# Side-chain swaps in an antibody Fv against a DUF3224 domain-containing protein

Target, a DUF3224 domain-containing protein from Pseudonocardiaceae: MSTNTYTMTSWDEHVVAGTDTGPRYAHAHATFTYQGVIEGTASVDYLLYYDEATGHGGQRAPGYGRIEGSVAGRSGTFVIRHDVAYSDDGISDRFTVVPGSGTGELTGLSGSGTAASASETVPYTFDYHLPERRAESANTRTRTADTP

Starting antibody Fv: VH: EVQLQESGPSLVKPSQTLSLTCSVTGDSVKNNFQSWIRKFPGNKLEYMGYILSESYIFYHPSLKSRISITRDTSKNQHYLQLSSVTTEDTATYYCANLDLDYWGEGTLVTVSA VL: DIVLTQSPATLSVTPGDSVSLSCRASQSVDILLHWYQQKSHESPRLLIKYISERESGIPSRFSGSGSGTDFTLSINSVETEDFGMYFCQQSLRSSLTFGGGTKLEIK

Co-folded model of the target and the binder:
């Protein structure tokens, strides 16, 4: 009985343009661990816009993250495009698998999801499609199993 | 495993600033996201705020004018300051991680003339 | 703020009784509802996360249920070490809130 979650493990942010107290762009490099249907680790890079010295005043930030691990037990890597709002009300994330980004057993992976929480651990939804792989089509059948 | 311990004065006079330190052991505070919670007499718990980074700090709106949460990653310490205290700020103060599954032991702070 | 209302305020029971503690949210908190225990002179201890998921090391006599705005913590066959305060908590908003608590005490 486990919930689909990702947990932020680091957040490293610096101003790219502007001042610390005024309008500015910032780059954040964040790392996450994933549990549930997605298992593994990710690094994500966001570009954030602040219109005042108000933390993340609700502006949505684009990000790209690379996940290394598995989806439903199938191993590989893939890239997620994030559309995230960080505000005094917490985190709201809409994300999509970048088409063609899957490797290994994740070749052809597509999908999207959402997440919202005010904690370092964030539950997520993930609706995905994986093409049938050759190993699953050719699973355990042998000639001896069919001919006693 | 992370361990958290609050420290600071147990008695503060009205109108002064309450200052507490949360000492973190077991991991670097750069990767630890910390929050502060207090428990009033009568068992009411109040979430005060958190810090993710020097650029990303949340303060509960009712405290925003008088609260400061900071950290020093070189010392593995997080700090709470609450200015202009009154007797209504008497509480046990806890630090915890952002998920609230690791808590310090708590420190009772009494605000009294 | 999202208000969490717990009832009853106090439950007086004998060890071996089974009990249910109620938490009602002023608006939906999705699955972001958690339960804590706090015994005298201790820090709060996470029991149940995400409505029904027991934290590691929590006895199976504790269970959580509910959805949306109405949530229940159940203790099947109360043991003497279970007496203390119980709080629900929501993590949907950064202004996290706790319920007012239910005191579980010996009859």
């Amino acid at each position: 009985m486990s919930t689909n979650t990702y947990t932020m493990t680091s957040w490293d942010e610096h101003v790219v343009a502007g001042t610390d107290t005024g309008p500015r762009y910032a780059h954040a490099h964040a790392t996450f661990t994933y549990q549930g249907v997605i298992e593994g680790t990710a690094s994500v890079d966001y570009l954030l816009y602040y219109d005042e010295a108000t933390g993340h005043g609700g502006q949505r930030a684009p990000g790209y993250g690379r996940i290394e691990g598995s989806v439903a037990g199938r191993s590989g890597t893939f890239v997620i495009r994030h559309d995230v709002a960080y505000s005094d009300d917490g985190i709201s994330d809409r994300f999509t698998v970048v088409p063609g980004s899957g490797t290994g057993e994740l070749t052809g992976l597509s999908g999207s999801g959402t997440a919202a929480s005010a904690s370092e651990t964030v539950p997520y939804t993930f609706d995905y499609h994986l093409p049938e792989r050759r190993a699953e089509s050719a699973n355990t059948r042998t000639r001896t199993a069919d001919t006693p | 495993e992370v361990q958290l311990q609050e420290s600071g004065p147990s008695l503060v006079k009205p109108s002064q600033t309450l200052s507490l330190t949360c000492s973190v052991t077991g991991d670097s505070v750069k990767n630890n996201f910390q929050s502060w919670i207090r428990k009033f007499p009568g068992n009411k718990l109040e979430y005060m705020g958190y810090i993710l980074s020097e650029s990303y700090i949340f303060y509960h709106p009712s405290l925003k004018s008088r609260i400061s949460i900071t950290r020093d990653t070189s010392k593995n310490q997080h700090y709470l300051q609450l200015s202009s205290v009154t007797t209504e700020d008497t509480a046990t103060y806890y630090c915890a991680n952002l998920d609230l599954d690791y808590w310090g032991e708590g420190t009772l702070v009494t605000v009294s003339a | 703020d999202i208000v969490l209302t717990q009832s009853p305020a106090t439950l007086s029971v004998t060890p071996g009784d089974s009990v249910s503690l109620s938490c009602r949210a002023s608006q939906s908190v999705d699955i972001l509802l958690h339960w804590y225990q706090q015994k005298s002179h201790e820090s709060p201890r996470l029991l149940i996360k995400y409505i029904s998921e027991r934290e590691s090391g929590i006895p199976s006599r504790f269970s959580g249920s509910g959805s949306g705005t109405d949530f229940t913590l159940s203790i099947n066959s109360v043991e003497t070490e279970d007496f203390g305060m119980y709080f629900c908590q929501q993590s949907l908003r950064s202004s996290l809130t706790f319920g007012g608590g239910t005191k579980l005490e010996i009859k």

The site spanned several target strands and their adjoining loops. The heavy chain met M8, S10, W11, H56 and Y86, the light chain met T3, T5, D89 and G90, and both gripped the stretch from A118 to P123. Numbering is sequential along each chain and follows no antibody scheme.

All structures, and every gain or loss in binding, were computed rather than measured. Each candidate carried one swap made on the best design so far, called the parent.

## Light-chain S94N

Predicted affinity rose with S94N in light-chain CDR3. Serine had rested against target D89 and hydrogen-bonded to the G90 backbone. Asparagine bonded to the backbone of target S87, paired its own backbone with that of D89, and packed against D89, G90 and A118. The longer amide probably reached backbone groups beyond the range of a hydroxyl. This candidate became the parent.

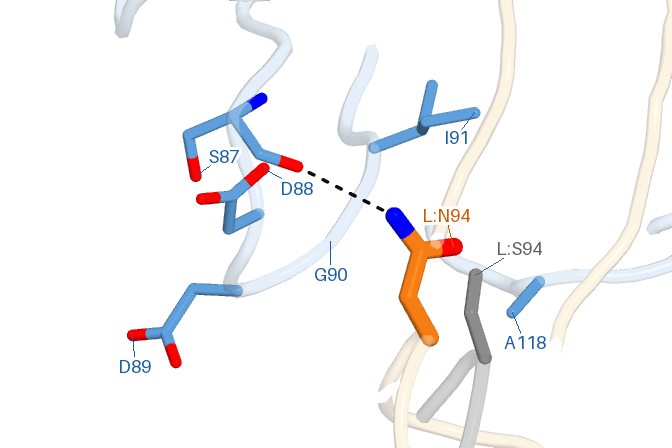
Light-chain S94N near target S87, D89, G90 and A118, with the old side chain gray, the new one orange and target residues blue. Dashes in these pictures mark polar contacts in a single prediction; the discussion ignores those that don't recur across predictions.

## Light-chain L92G

The modelled interaction became much weaker with L92G in light-chain CDR3, and the swap was dropped. Leucine had only grazed target A116, S117 and A118, and glycine only grazed D89, so the contacts hardly explain so large a loss. Glycine may have made the loop too flexible.

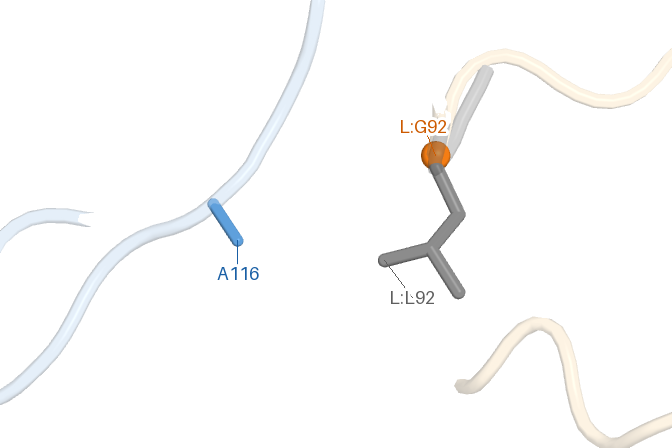
Light-chain L92G beside target A116.

## Heavy-chain S55R

With S55R in heavy-chain CDR2, predicted affinity fell sharply. Serine had hydrogen-bonded to target R24 and lain against target Y50. Arginine touched both but lost the bond and put a positive charge beside R24, a likely source of repulsion. The bond from heavy-chain S53 to target E13 also disappeared. The parent was retained.

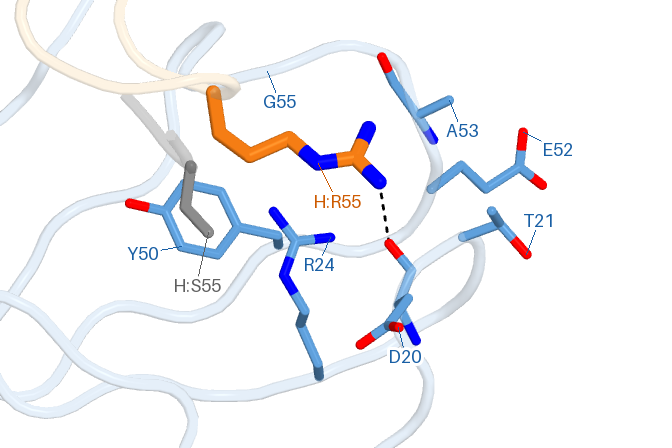
Heavy-chain S55R near target D20, R24 and Y50.

## Light-chain E53R

E53R in light-chain CDR2 greatly weakened the modelled interaction and was discarded. Glutamate had hydrogen-bonded to both the backbone and the side chain of target T3. Arginine could not be placed reliably, so its contacts are unknown, but a side chain that donates hydrogen bonds was presumably a poor substitute for one that accepts them.

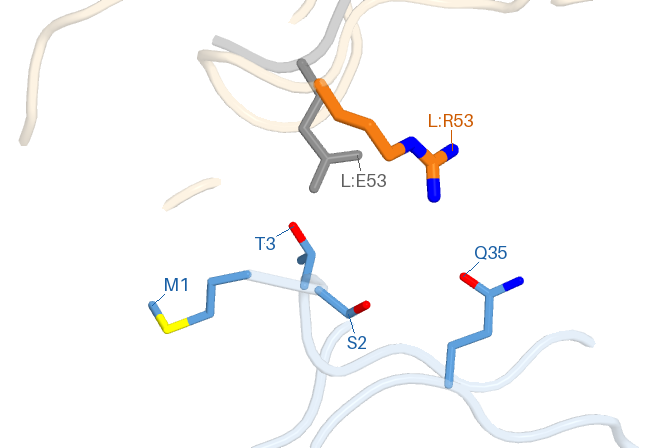
Light-chain E53R near target S2, T3 and Q35.

## Heavy-chain F58L

Predicted affinity fell steeply with F58L in heavy-chain CDR2, so phenylalanine stayed. Its ring had lain against target D88, whereas the position of leucine was uncertain. The broad, flat ring may have offered support that a smaller, branched side chain could not.

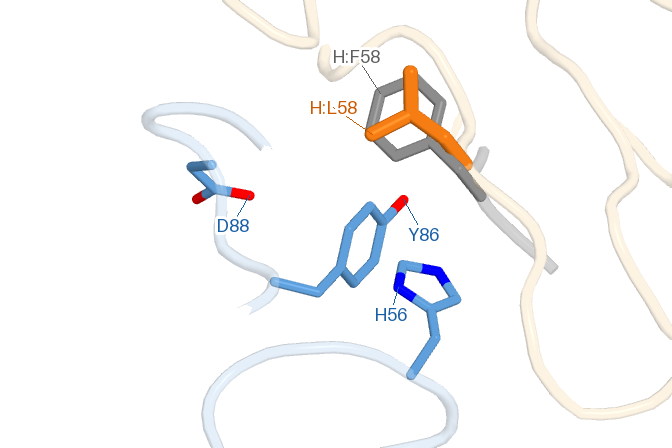
Heavy-chain F58L near target H56, Y86 and D88.

## Light-chain Y50L

The modelled interaction got weaker with Y50L in light-chain CDR2. Tyrosine had covered target T3, T5 and P123, while leucine merely brushed T5. Heavy-chain D99 also lost its packing against target T121. Leucine seemed too small to span this patch, and the parent stood.

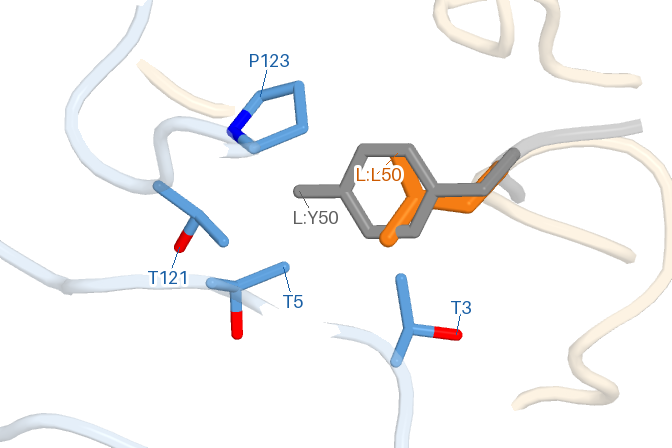
Light-chain Y50L with target T3, T5, T121 and P123.

## Light-chain L32N

L32N in light-chain CDR1 raised predicted affinity and was carried forward. Leucine had packed against target S117 and P123, and asparagine made only light contact with these and A116. Nearby, however, light-chain Y50 gained packing against target T121 and a hydrogen bond to its backbone. The smaller, polar residue may have helped indirectly by letting that tyrosine settle.

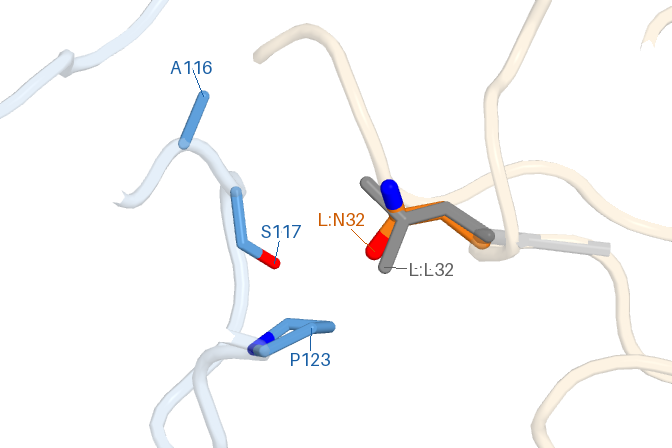
Light-chain L32N beside target A116, S117 and P123.

## Heavy-chain Y56F

The modelled interaction grew stronger with Y56F in heavy-chain CDR2. In the parent, tyrosine had contacted target W11, L48 and H56; phenylalanine lay among target W11, L48, Y50 and I91. Removing the hydroxyl plausibly suited these largely nonpolar neighbours. Contacts also shifted elsewhere, as heavy-chain N31 engaged target S10 and W11 while heavy-chain F33 released them. This candidate became the parent.

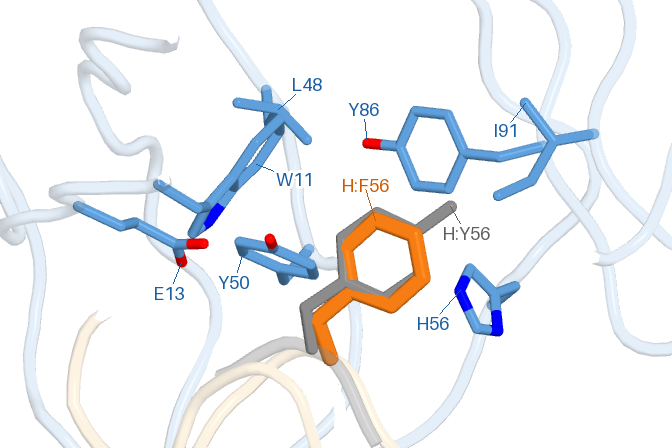
Heavy-chain Y56F among target W11, L48, Y50, H56 and I91.

## Heavy-chain S55F

Predicted affinity fell with heavy-chain S55F, and serine was kept. Phenylalanine reached target V15 and D20 and still touched target Y50, but it could not make serine's hydrogen bond to R24. The extra packing apparently did not repay that loss.

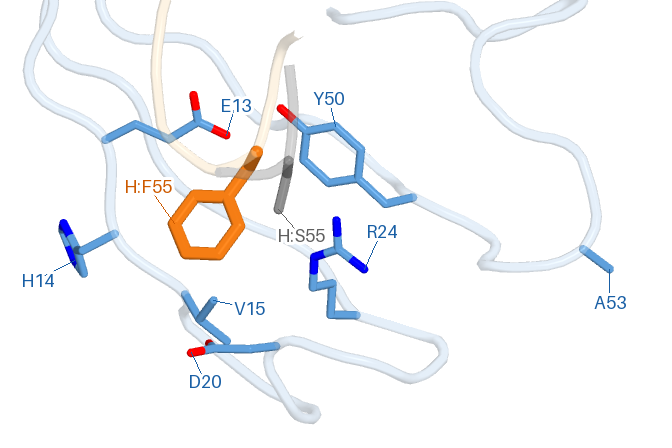
Heavy-chain S55F near target V15, D20, R24 and Y50.

## Heavy-chain D99L

D99L in heavy-chain CDR3 weakened the modelled interaction. Aspartate had packed against target E120 and T121 and hydrogen-bonded to both backbones and to the T121 hydroxyl. Leucine kept only the bond from its own backbone to E120. The swap removed a close approach of two negative charges, but the polar network seemed to be worth more. The parent was unchanged.

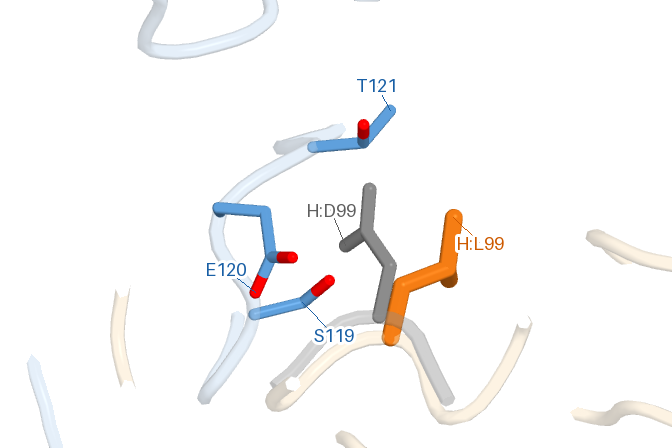
Heavy-chain D99L beside target S119, E120 and T121.

## Heavy-chain F56L

Heavy-chain F56L lowered predicted affinity and was set aside. Leucine retained target W11 and Y50 and picked up Y86, but lost the ring's contacts with L48 and I91. Heavy-chain F58 also came away from target D88. Nonpolar character alone appeared insufficient here, and the size and shape of the ring probably mattered too.

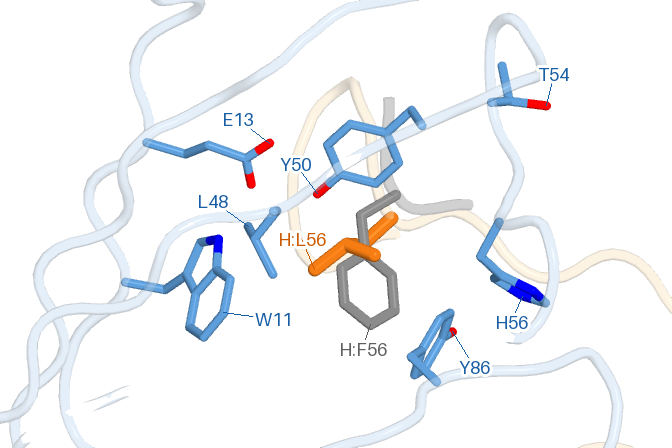
Heavy-chain F56L among target W11, L48, Y50 and Y86.

## Heavy-chain N32H

Predicted affinity rose with N32H in heavy-chain CDR1, and this candidate became the parent. Asparagine had scarcely reached target M8, T9 and E120. Histidine packed against E120 and hydrogen-bonded to it, probably because its ring carried a donor closer to the carboxylate. Other partners of target E120 changed as well: the backbone of heavy-chain F33 gained a bond to it, while heavy-chain N97 let go.

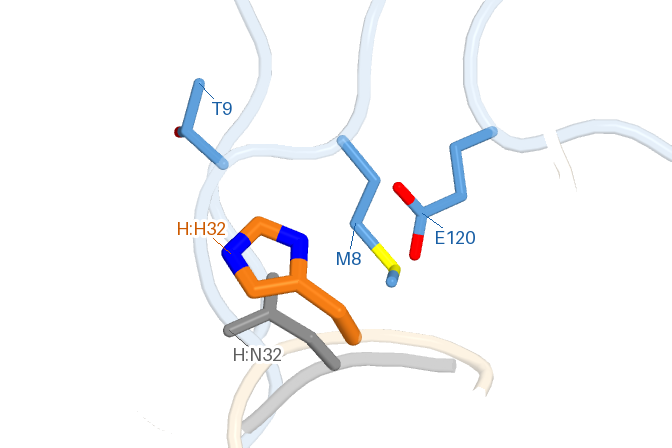
Heavy-chain N32H near target M8, T9 and E120.

## Light-chain R93I

With R93I in light-chain CDR3, the modelled interaction got weaker, so arginine remained. Both residues only skimmed target D89 and A118, and the local contacts do not explain the result. Losing a positive charge near D89 may have contributed, as may the lost packing of heavy-chain F33 against target I91 and heavy-chain F56 against target L48.

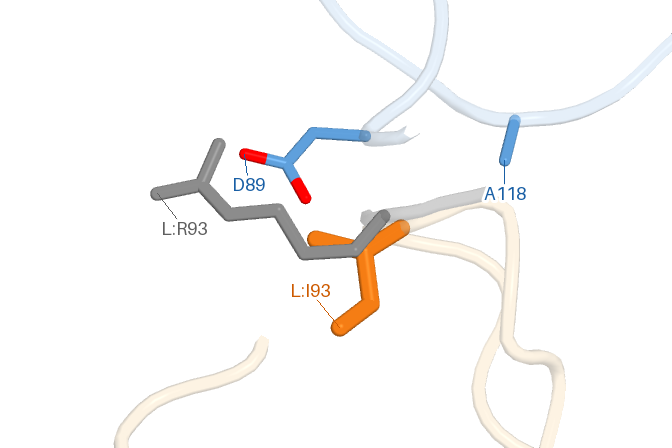
Light-chain R93I near target D89 and A118.

## Heavy-chain S55T

Predicted affinity fell with heavy-chain S55T, which was not adopted. Threonine hydrogen-bonded to target E13 and Y50 and packed against R24 and Y50, but lacked serine's bond to R24. Its added methyl group may have redirected the hydroxyl. Arginine and phenylalanine had lost the same bond, which suggests that it mattered.

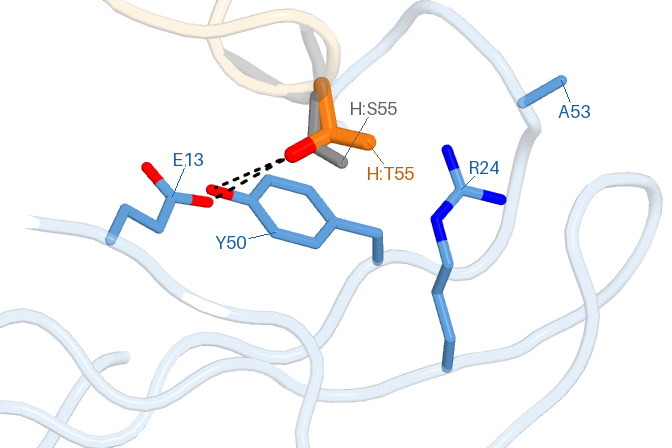
Heavy-chain S55T with target E13, R24 and Y50.

## Heavy-chain L98Y

L98Y in heavy-chain CDR3 left predicted affinity essentially unchanged. Tyrosine kept leucine's packing against target A118 and S119 and extended it to E120. The position seemed to have room for a ring without benefiting from one, and the parent was retained.

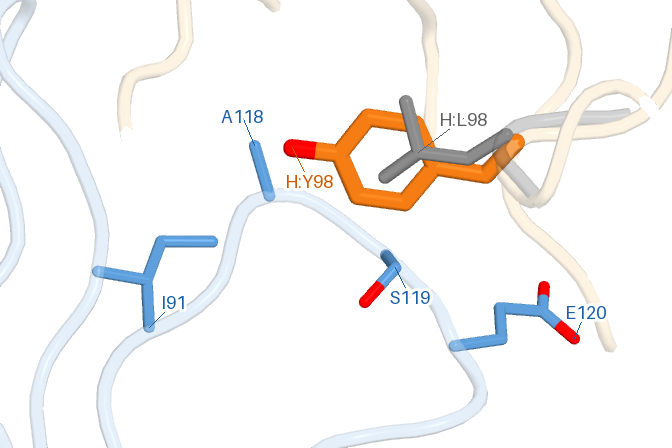
Heavy-chain L98Y beside target A118, S119 and E120.

## Heavy-chain N32H + Y56F with light-chain L32N + S94N

The best design combined heavy-chain N32H + Y56F with light-chain L32N + S94N. Its predicted affinity was far above that of the starting Fv, and its interface was modelled with confidence.

Final Fv: VH: EVQLQESGPSLVKPSQTLSLTCSVTGDSVKNHFQSWIRKFPGNKLEYMGYILSESFIFYHPSLKSRISITRDTSKNQHYLQLSSVTTEDTATYYCANLDLDYWGEGTLVTVSA VL: DIVLTQSPATLSVTPGDSVSLSCRASQSVDINLHWYQQKSHESPRLLIKYISERESGIPSRFSGSGSGTDFTLSINSVETEDFGMYFCQQSLRNSLTFGGGTKLEIK

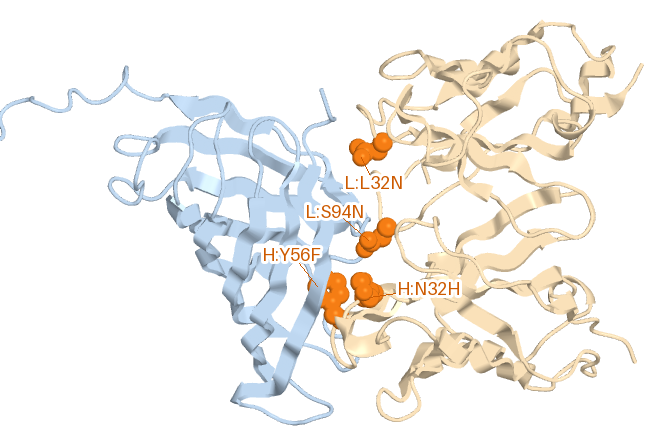
The whole final complex, with the target pale blue, the Fv pale orange and the side chains that differ from the start as orange spheres.

## What the target wants from a binder

The predictions favored well-placed hydrogen bonds along target S117 to T121. Heavy-chain H32 and D99 held E120 and T121, while light-chain N32 and S91 bonded to S117 and A118 in the final model. Light-chain N94 supplied an amide for the target backbone around S87 to D89, and light-chain E53 an acceptor for target T3. Beside target R24, a small serine at heavy-chain 55 was preferred to every replacement tried.

Aromatic rings were favored for packing: phenylalanine at heavy-chain 56 for the nonpolar patch around target L48, Y50 and I91, phenylalanine at heavy-chain 58 against target D88, and tyrosine at light-chain 50 across target T5, T121 and P123. Heavy-chain 98 accepted either leucine or tyrosine.

The predictions argued against reducing the rings at heavy-chain 56 and 58 or light-chain 50 to leucine, placing a positive charge beside target R24, reversing the charge of light-chain E53, or trading the polar network of heavy-chain D99 for a nonpolar side chain. They also favored keeping light-chain L92 and R93, where sparse contact with the target did not mean freedom to change.